Substitutions in a nanobody designed against HapK

The target is HapK, a REDY-like protein from Actinomycetes: MQKVYCLYKLKPGVTAEQYIEWSKGVDQAITRQQPCVHQFRVYRFEGRRGGEAPWDVIEDIDVDSWEAWEKCLTTPEMADVVKGFREMADRESAVTVFGSEIV

The starting binder is a nanobody of 125 residues: QVQLQESGGGLVQAGGSLRLSCTTSGFTDDGYAISWFRQAPGEEREFVGAIAVANGVTDYADSVEGRFTISRDNAKNTFYLQMNSLKTEDTAVYYCARGRYDPRTAGHEELYDVWGQGTQVTVSS

Backbone model:
């Protein structure tokens, strides 16, 4: 079991309403059904102490493993998510990190 | 050992077309993509597009969407970049690369572990 975080800004011209509709109807709906995904939560940042937030969104994902997540992203079932992400997110801003819980 | 070699670069007039090839050796299908990057003089390397090896799903930078097409010859370890409606701003050295595919960060060149040597494309006005 590993944690994946994906952080990104919205593409210029994408409104919060457009993003939320896609996030709920496509991204979350499809990604949560993938066998390797145990939890998928998406948060909009509302601010940063002392300035503007460096990202607009964080995706908080519990997966079987990083390798399983990488393969999941290339499956036919995820094609609409991949397409929509390209339309919604500034991929130059995107950061993906992964790791394990400290217990 | 995986190796990549680009070919097909050259001089072309604006509005013209050119097809680049990327020949691969010793690669595996699972979890990898073949991506194209380009670098104009004095600029950082820029993502052009990718093809996921497992399922053929393609991805393109906004600047080339609708003009460039990536495809694969399944009978050979060759990937193509078809460039149509070329503009002078498309002038660059073009590289193919292999990496672990992540469509959320596909343009991040640090995700790619094997790079070709590059081929020059020059678009004249």

The site spans helices and strands of HapK, where nonpolar residues such as L73, V82 and F85 share space with the charged E59, E70, R86 and R91. The binder meets it with its CDR3 loop, part of CDR2 and the adjoining framework. Residues are numbered sequentially along each chain, not by an antibody scheme. All structures and binding effects here come from computation, not measurement. Each design is made from, and compared with, the best so far, called the parent sequence.

Gain, loss or no change from G107V? Essentially no change is predicted. This CDR3 position makes no lasting contact with the target as either glycine or valine, and the substitution is not kept.

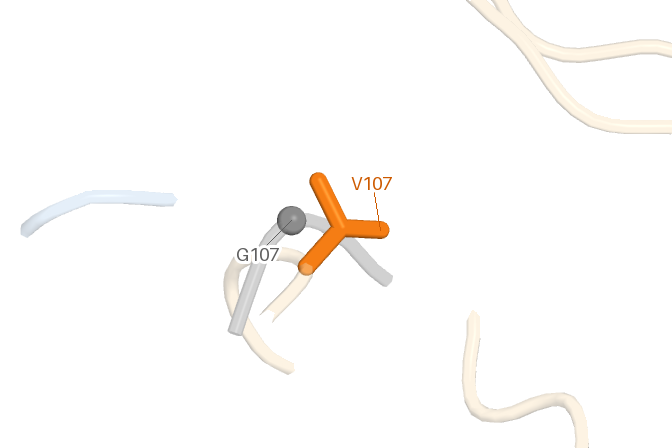
G107V, with the old side chain gray and the new one orange; target residues, blue in these close-ups, are too distant to be drawn here. The close-ups each come from a single predicted structure, whose polar contacts are dashed; the description keeps to bonds found in a majority of the models.

Does Y101S make the nanobody bind HapK better? No, it is predicted to bind far worse. Y101 in CDR3 rests against target T74, and with serine there the binder has no reliable placement. The broad aromatic ring probably supplies packing that a small polar side chain cannot.

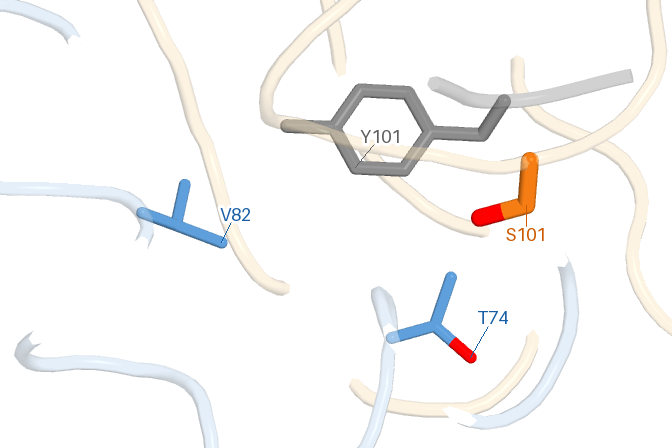
Y101S, laid onto the parent's pose, with target T74 and V82.

Suppose we introduce R100H+P103E. What happens to binding? It is predicted to decrease. In the parent's CDR3, R100 touches target E70, while P103 lies against target L73 and V82 and hydrogen-bonds through its backbone to R91. The variant's position on HapK is uncertain. A charge among nonpolar residues could be costly, but the two substitutions cannot be judged separately.

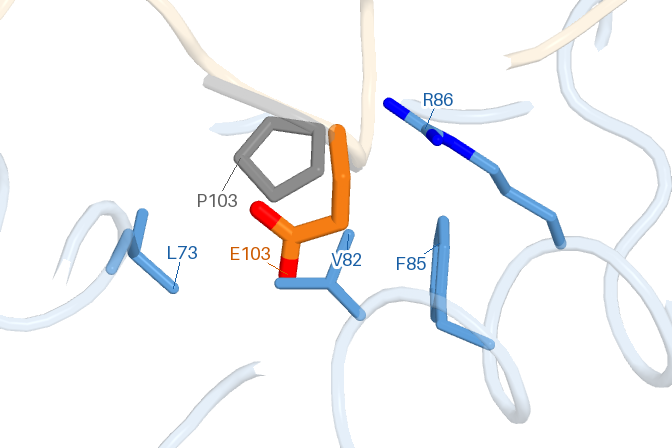
P103E, with target L73, V82, F85 and R86.

Should we worry that D30Y+R104D might wreck binding? Yes, it is predicted to worsen sharply. D30 in CDR1 has no stable partner, but R104 in CDR3 packs against target C6 and F85 and forms salt bridges with target D27 and E59. No convincing complex emerges for the variant. Reversing the charge beside those acids is the likely cause, though D30Y may contribute.

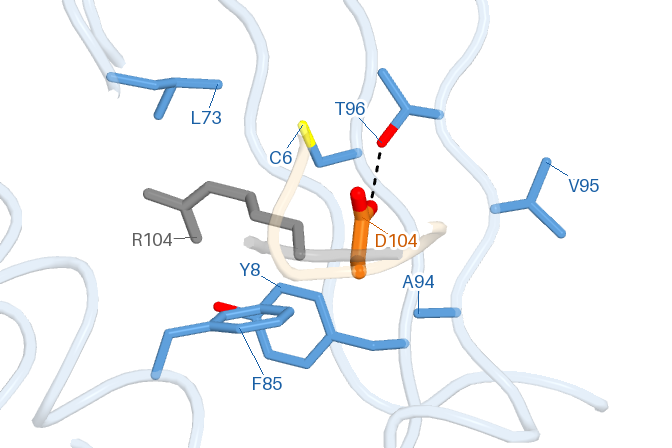
R104D, with target residues including C6, Y8 and F85.

Is D30Q+D102L a gain, a loss or neither? A large predicted loss. Binder D30 again has no contact to lose, whereas D102 in CDR3 hydrogen-bonds to target T96. A leucine side chain cannot make that bond, which may explain the result, although both residues change and the new contacts are unresolved.

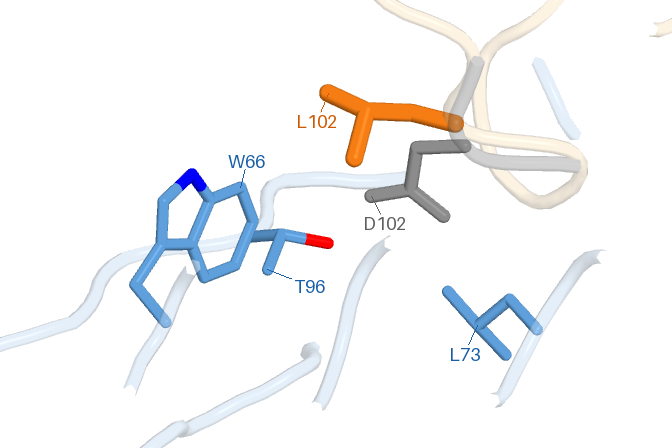
D102L, with target W66, L73 and T96.

Does Y101Q+A106E improve binding? No, the modelled binding is weaker. CDR3 gives up the ring that meets target T74, and an acid replaces an alanine that only grazes target R91. One might expect glutamate to pair with that arginine, but there is no dependable structure to show it. The result fits the earlier cost of removing Y101 without isolating it.

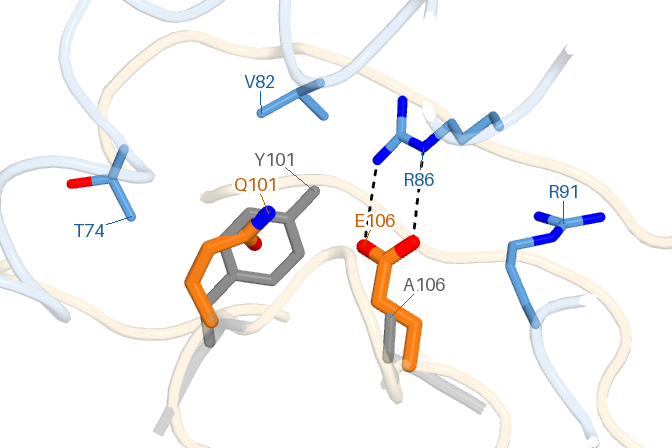
Y101Q+A106E, with target T74, V82, R86 and R91.

What happens if we introduce D59L+R100Y? Predicted binding decreases. D59 in the binder's CDR2 forms salt bridges with target R86 and R91, which leucine cannot do, and tyrosine at 100 removes a positive charge beside target E70. Either could matter, and the variant cannot be placed well enough to tell.

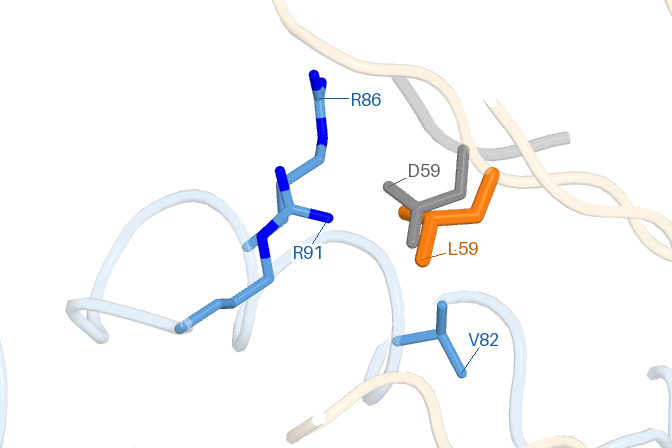
D59L, with target V82, R86 and R91.

Is there reason to fear that H108N harms binding? Yes, it is expected to weaken it. H108 in CDR3 hydrogen-bonds to the target backbone at R91 and A94. Asparagine can form hydrogen bonds too, yet this design finds no clear binding position, so histidine's reach or shape may matter. The starting nanobody remains the parent sequence.

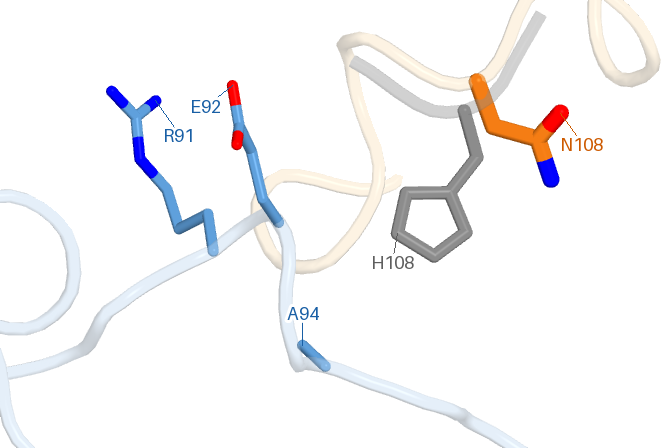
H108N, with target R91, E92 and A94.

Gain, loss or no change from A106I? A predicted gain. Isoleucine only brushes target R91, as alanine did, so its own contacts do not explain the improvement. Elsewhere, binder Y101 now reaches target L73, which suggests that the branched side chain may influence how CDR3 sits. A106I enters the parent sequence.

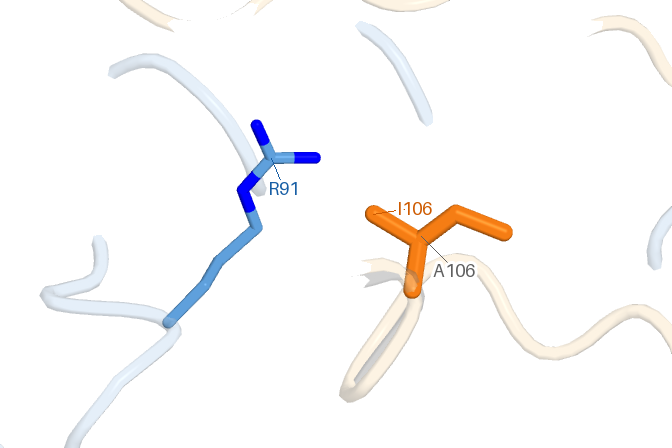
A106I, with target R91.

Does P103F make for a better binder? Yes, computed binding goes up. Proline touches target L73 and V82; phenylalanine keeps both and extends to M78, V81 and F85. The larger ring appears to fill this hydrophobic, helical patch more completely. Binder Y60 also gains a backbone hydrogen bond to target R91, and binder D102 meets target L73. P103F is carried forward.

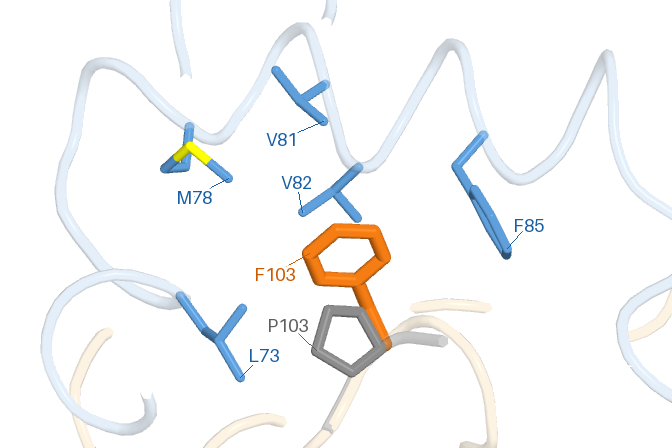
P103F, with target L73, M78, V81, V82 and F85.

Say we make R104H+G107V. Where does binding go? Up, by prediction. H104 retains arginine's packing against target C6 and F85, and exchanges the salt bridge with target E59 for a hydrogen bond. V107 lies against target R91 and E92, where glycine had no steady partner. Meanwhile binder T105 loses touch with target A94, and binder H108 loses a hydrogen bond to the backbone of target E92.

Both substitutions join the parent sequence. G107V alone made little difference earlier, but the loop has changed since, so we cannot hand the credit to histidine.

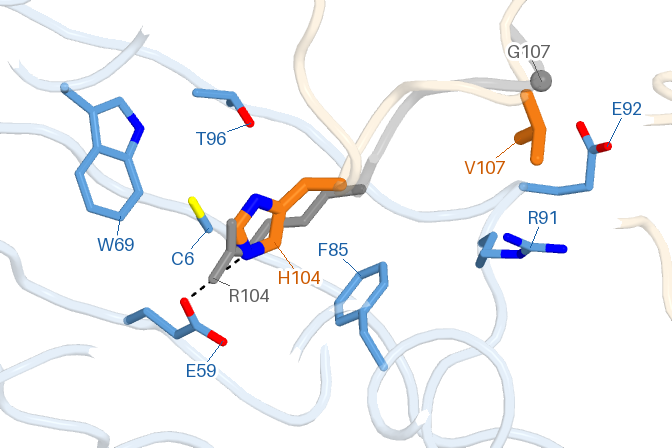
R104H+G107V, with target residues including C6, E59, F85, R91 and E92.

Should T105V worry us? No, it seems to leave predicted binding alone. Threonine at this CDR3 position contacts target V95, and the similarly sized valine contacts both A94 and V95. The added contact brings no clear benefit, so the parent sequence keeps threonine.

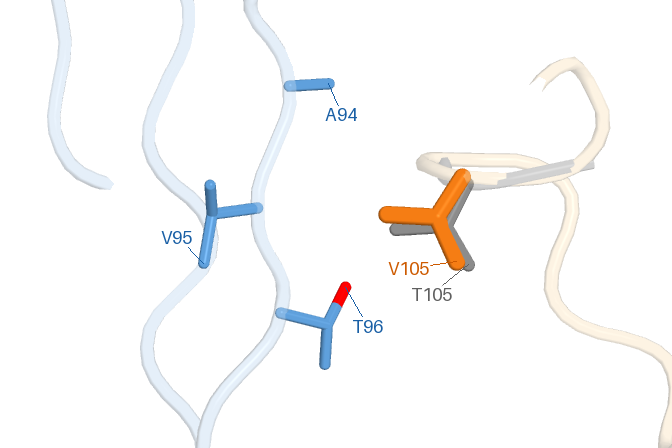
T105V, with target A94, V95 and T96.

Does H104I bring a gain, a loss or no change? A large loss is predicted. Isoleucine still meets target F85 and picks up L73, but gives up C6 and the hydrogen bond to target E59. Arginine and histidine both combine packing with a polar link to that acid, so hydrophobic bulk alone seems insufficient here.

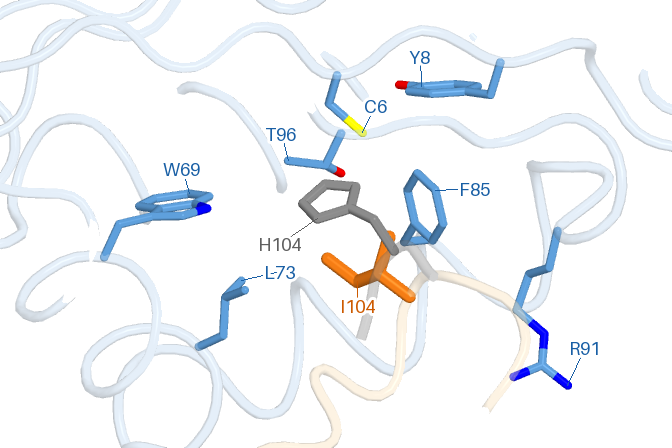
H104I, with target residues including C6, L73 and F85.

Will D59L+F103N strengthen binding? No, it is predicted to be far weaker. The pair removes the binder's charge facing target R86 and R91, along with the ring covering the hydrophobic patch from L73 to F85. No trustworthy arrangement of the complex remains, and the damage cannot be divided between the substitutions.

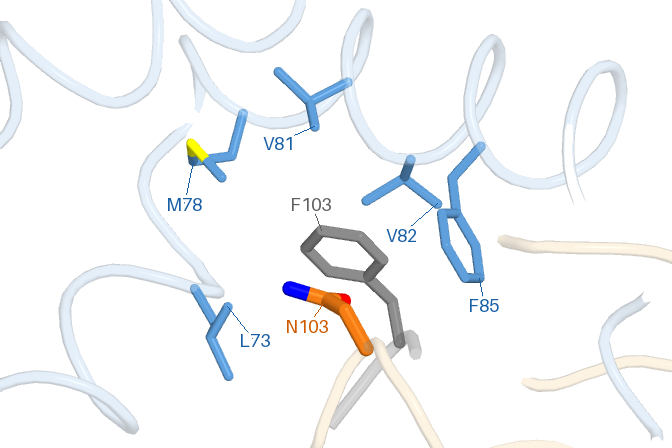
F103N, laid onto the parent's pose, with target L73, M78, V81, V82 and F85.

If we introduce D59A, what becomes of binding? The prediction falls steeply. The salt bridges to target R86 and R91 give way to a glancing contact with R91. In the binder's framework, D62 gains a salt bridge to target R86 and E65 packs against it, without making up the difference. This single substitution shows the value of aspartate at 59, most likely through its charge.

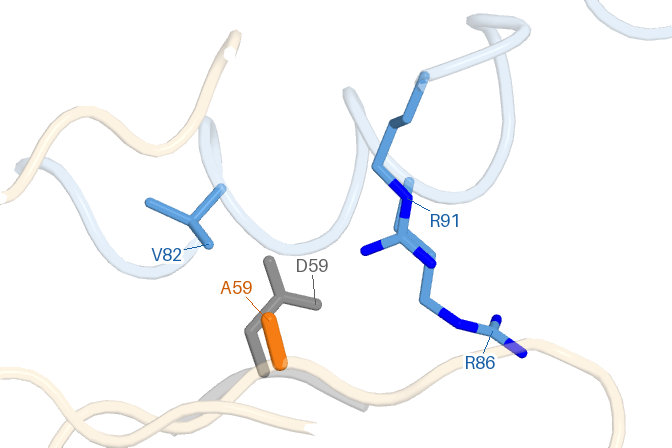
D59A, with target V82, R86 and R91.

Need we worry about N55P+R100N? Yes, binding is predicted to worsen. In CDR2, proline touches target T74 and P76 but cannot donate asparagine's hydrogen bond to the T74 backbone, and binder A54 loses its contact with T74. At binder position 100, the salt bridge that the parent now makes with target E70 becomes a hydrogen bond. Either change in polar bonding could be responsible.

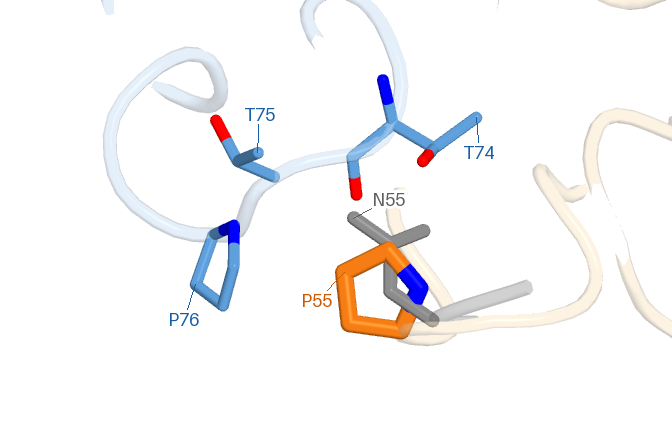
N55P, with target T74, T75 and P76.

Gain, loss or no change from F103L? A predicted loss. Leucine holds on to target L73, V82 and F85 but no longer reaches M78 or V81. New packing by binder H104 against target Y8 and E59 does not compensate. The patch seems to reward size and shape as well as hydrophobicity, and phenylalanine stays.

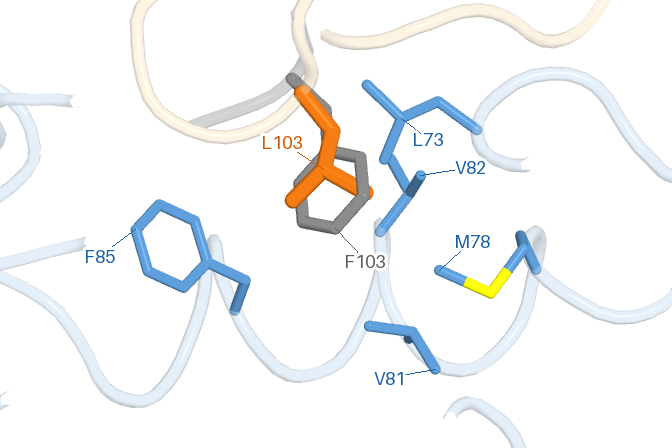
F103L, with target L73, M78, V81, V82 and F85.

Does A33V+T105V help the nanobody bind? Yes, predicted binding improves. Position 33 in CDR1 has no lasting target contact before or after, while V105 again adds target A94 to V95. Target R86 gains a hydrogen bond with the backbone of binder Y60 and a salt bridge with binder D62, and binder H108 regains its bond to the backbone of target E92. Since T105V alone changed little in this same parent, A33V seems to contribute indirectly, by itself or together with V105. Both are kept.

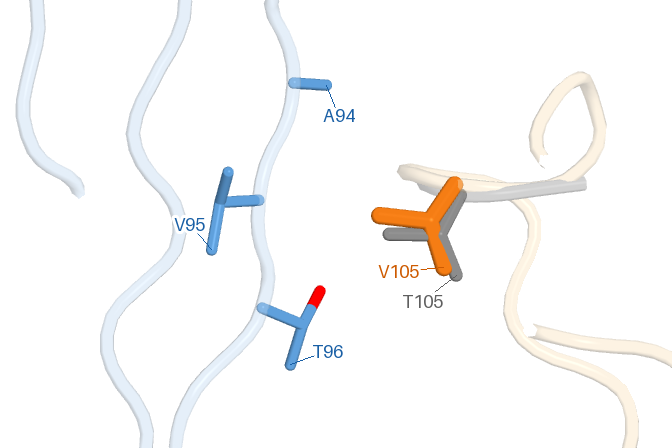
T105V, with target A94, V95 and T96.

The best design overall carries A33V+P103F+R104H+T105V+A106I+G107V. Its interface is modelled with confidence, and it is predicted to bind far better than the starting nanobody.

Its sequence is: QVQLQESGGGLVQAGGSLRLSCTTSGFTDDGYVISWFRQAPGEEREFVGAIAVANGVTDYADSVEGRFTISRDNAKNTFYLQMNSLKTEDTAVYYCARGRYDFHVIVHEELYDVWGQGTQVTVSS

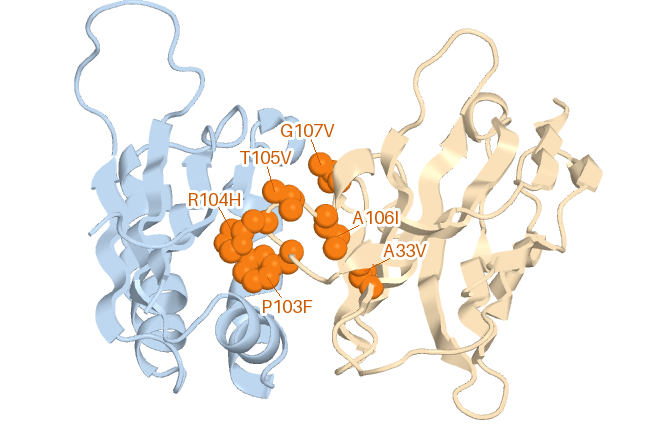
The final complex, with the target pale blue, the binder pale orange and the side chains that differ from the start as orange spheres.

What, then, does HapK want from a binder? The predictions favor a CDR3 with a large aromatic side chain at 103, spread across target L73, M78, V81, V82 and F85. Next to it, at 104, they favor a residue such as histidine that can pack against target C6 and F85 while bonding to target E59. They also favor tyrosine at 101, against target L73 and T74, and aspartate at 59 in CDR2, facing target R86 and R91.

Around this core, histidine at binder position 108 is preferred to asparagine against the target backbone, and isoleucine at 106 is preferred to alanine. The valines at 33, 105 and 107 are supported only in combinations. The same caution applies to keeping binder N55, R100 and D102, the polar partners of target T74, E70 and T96 respectively.

The predictions argue against shrinking the binder's rings at 101 and 103, removing the charge at 59, or making 104 purely hydrophobic. An acid at 103 or 104 is probably also best avoided.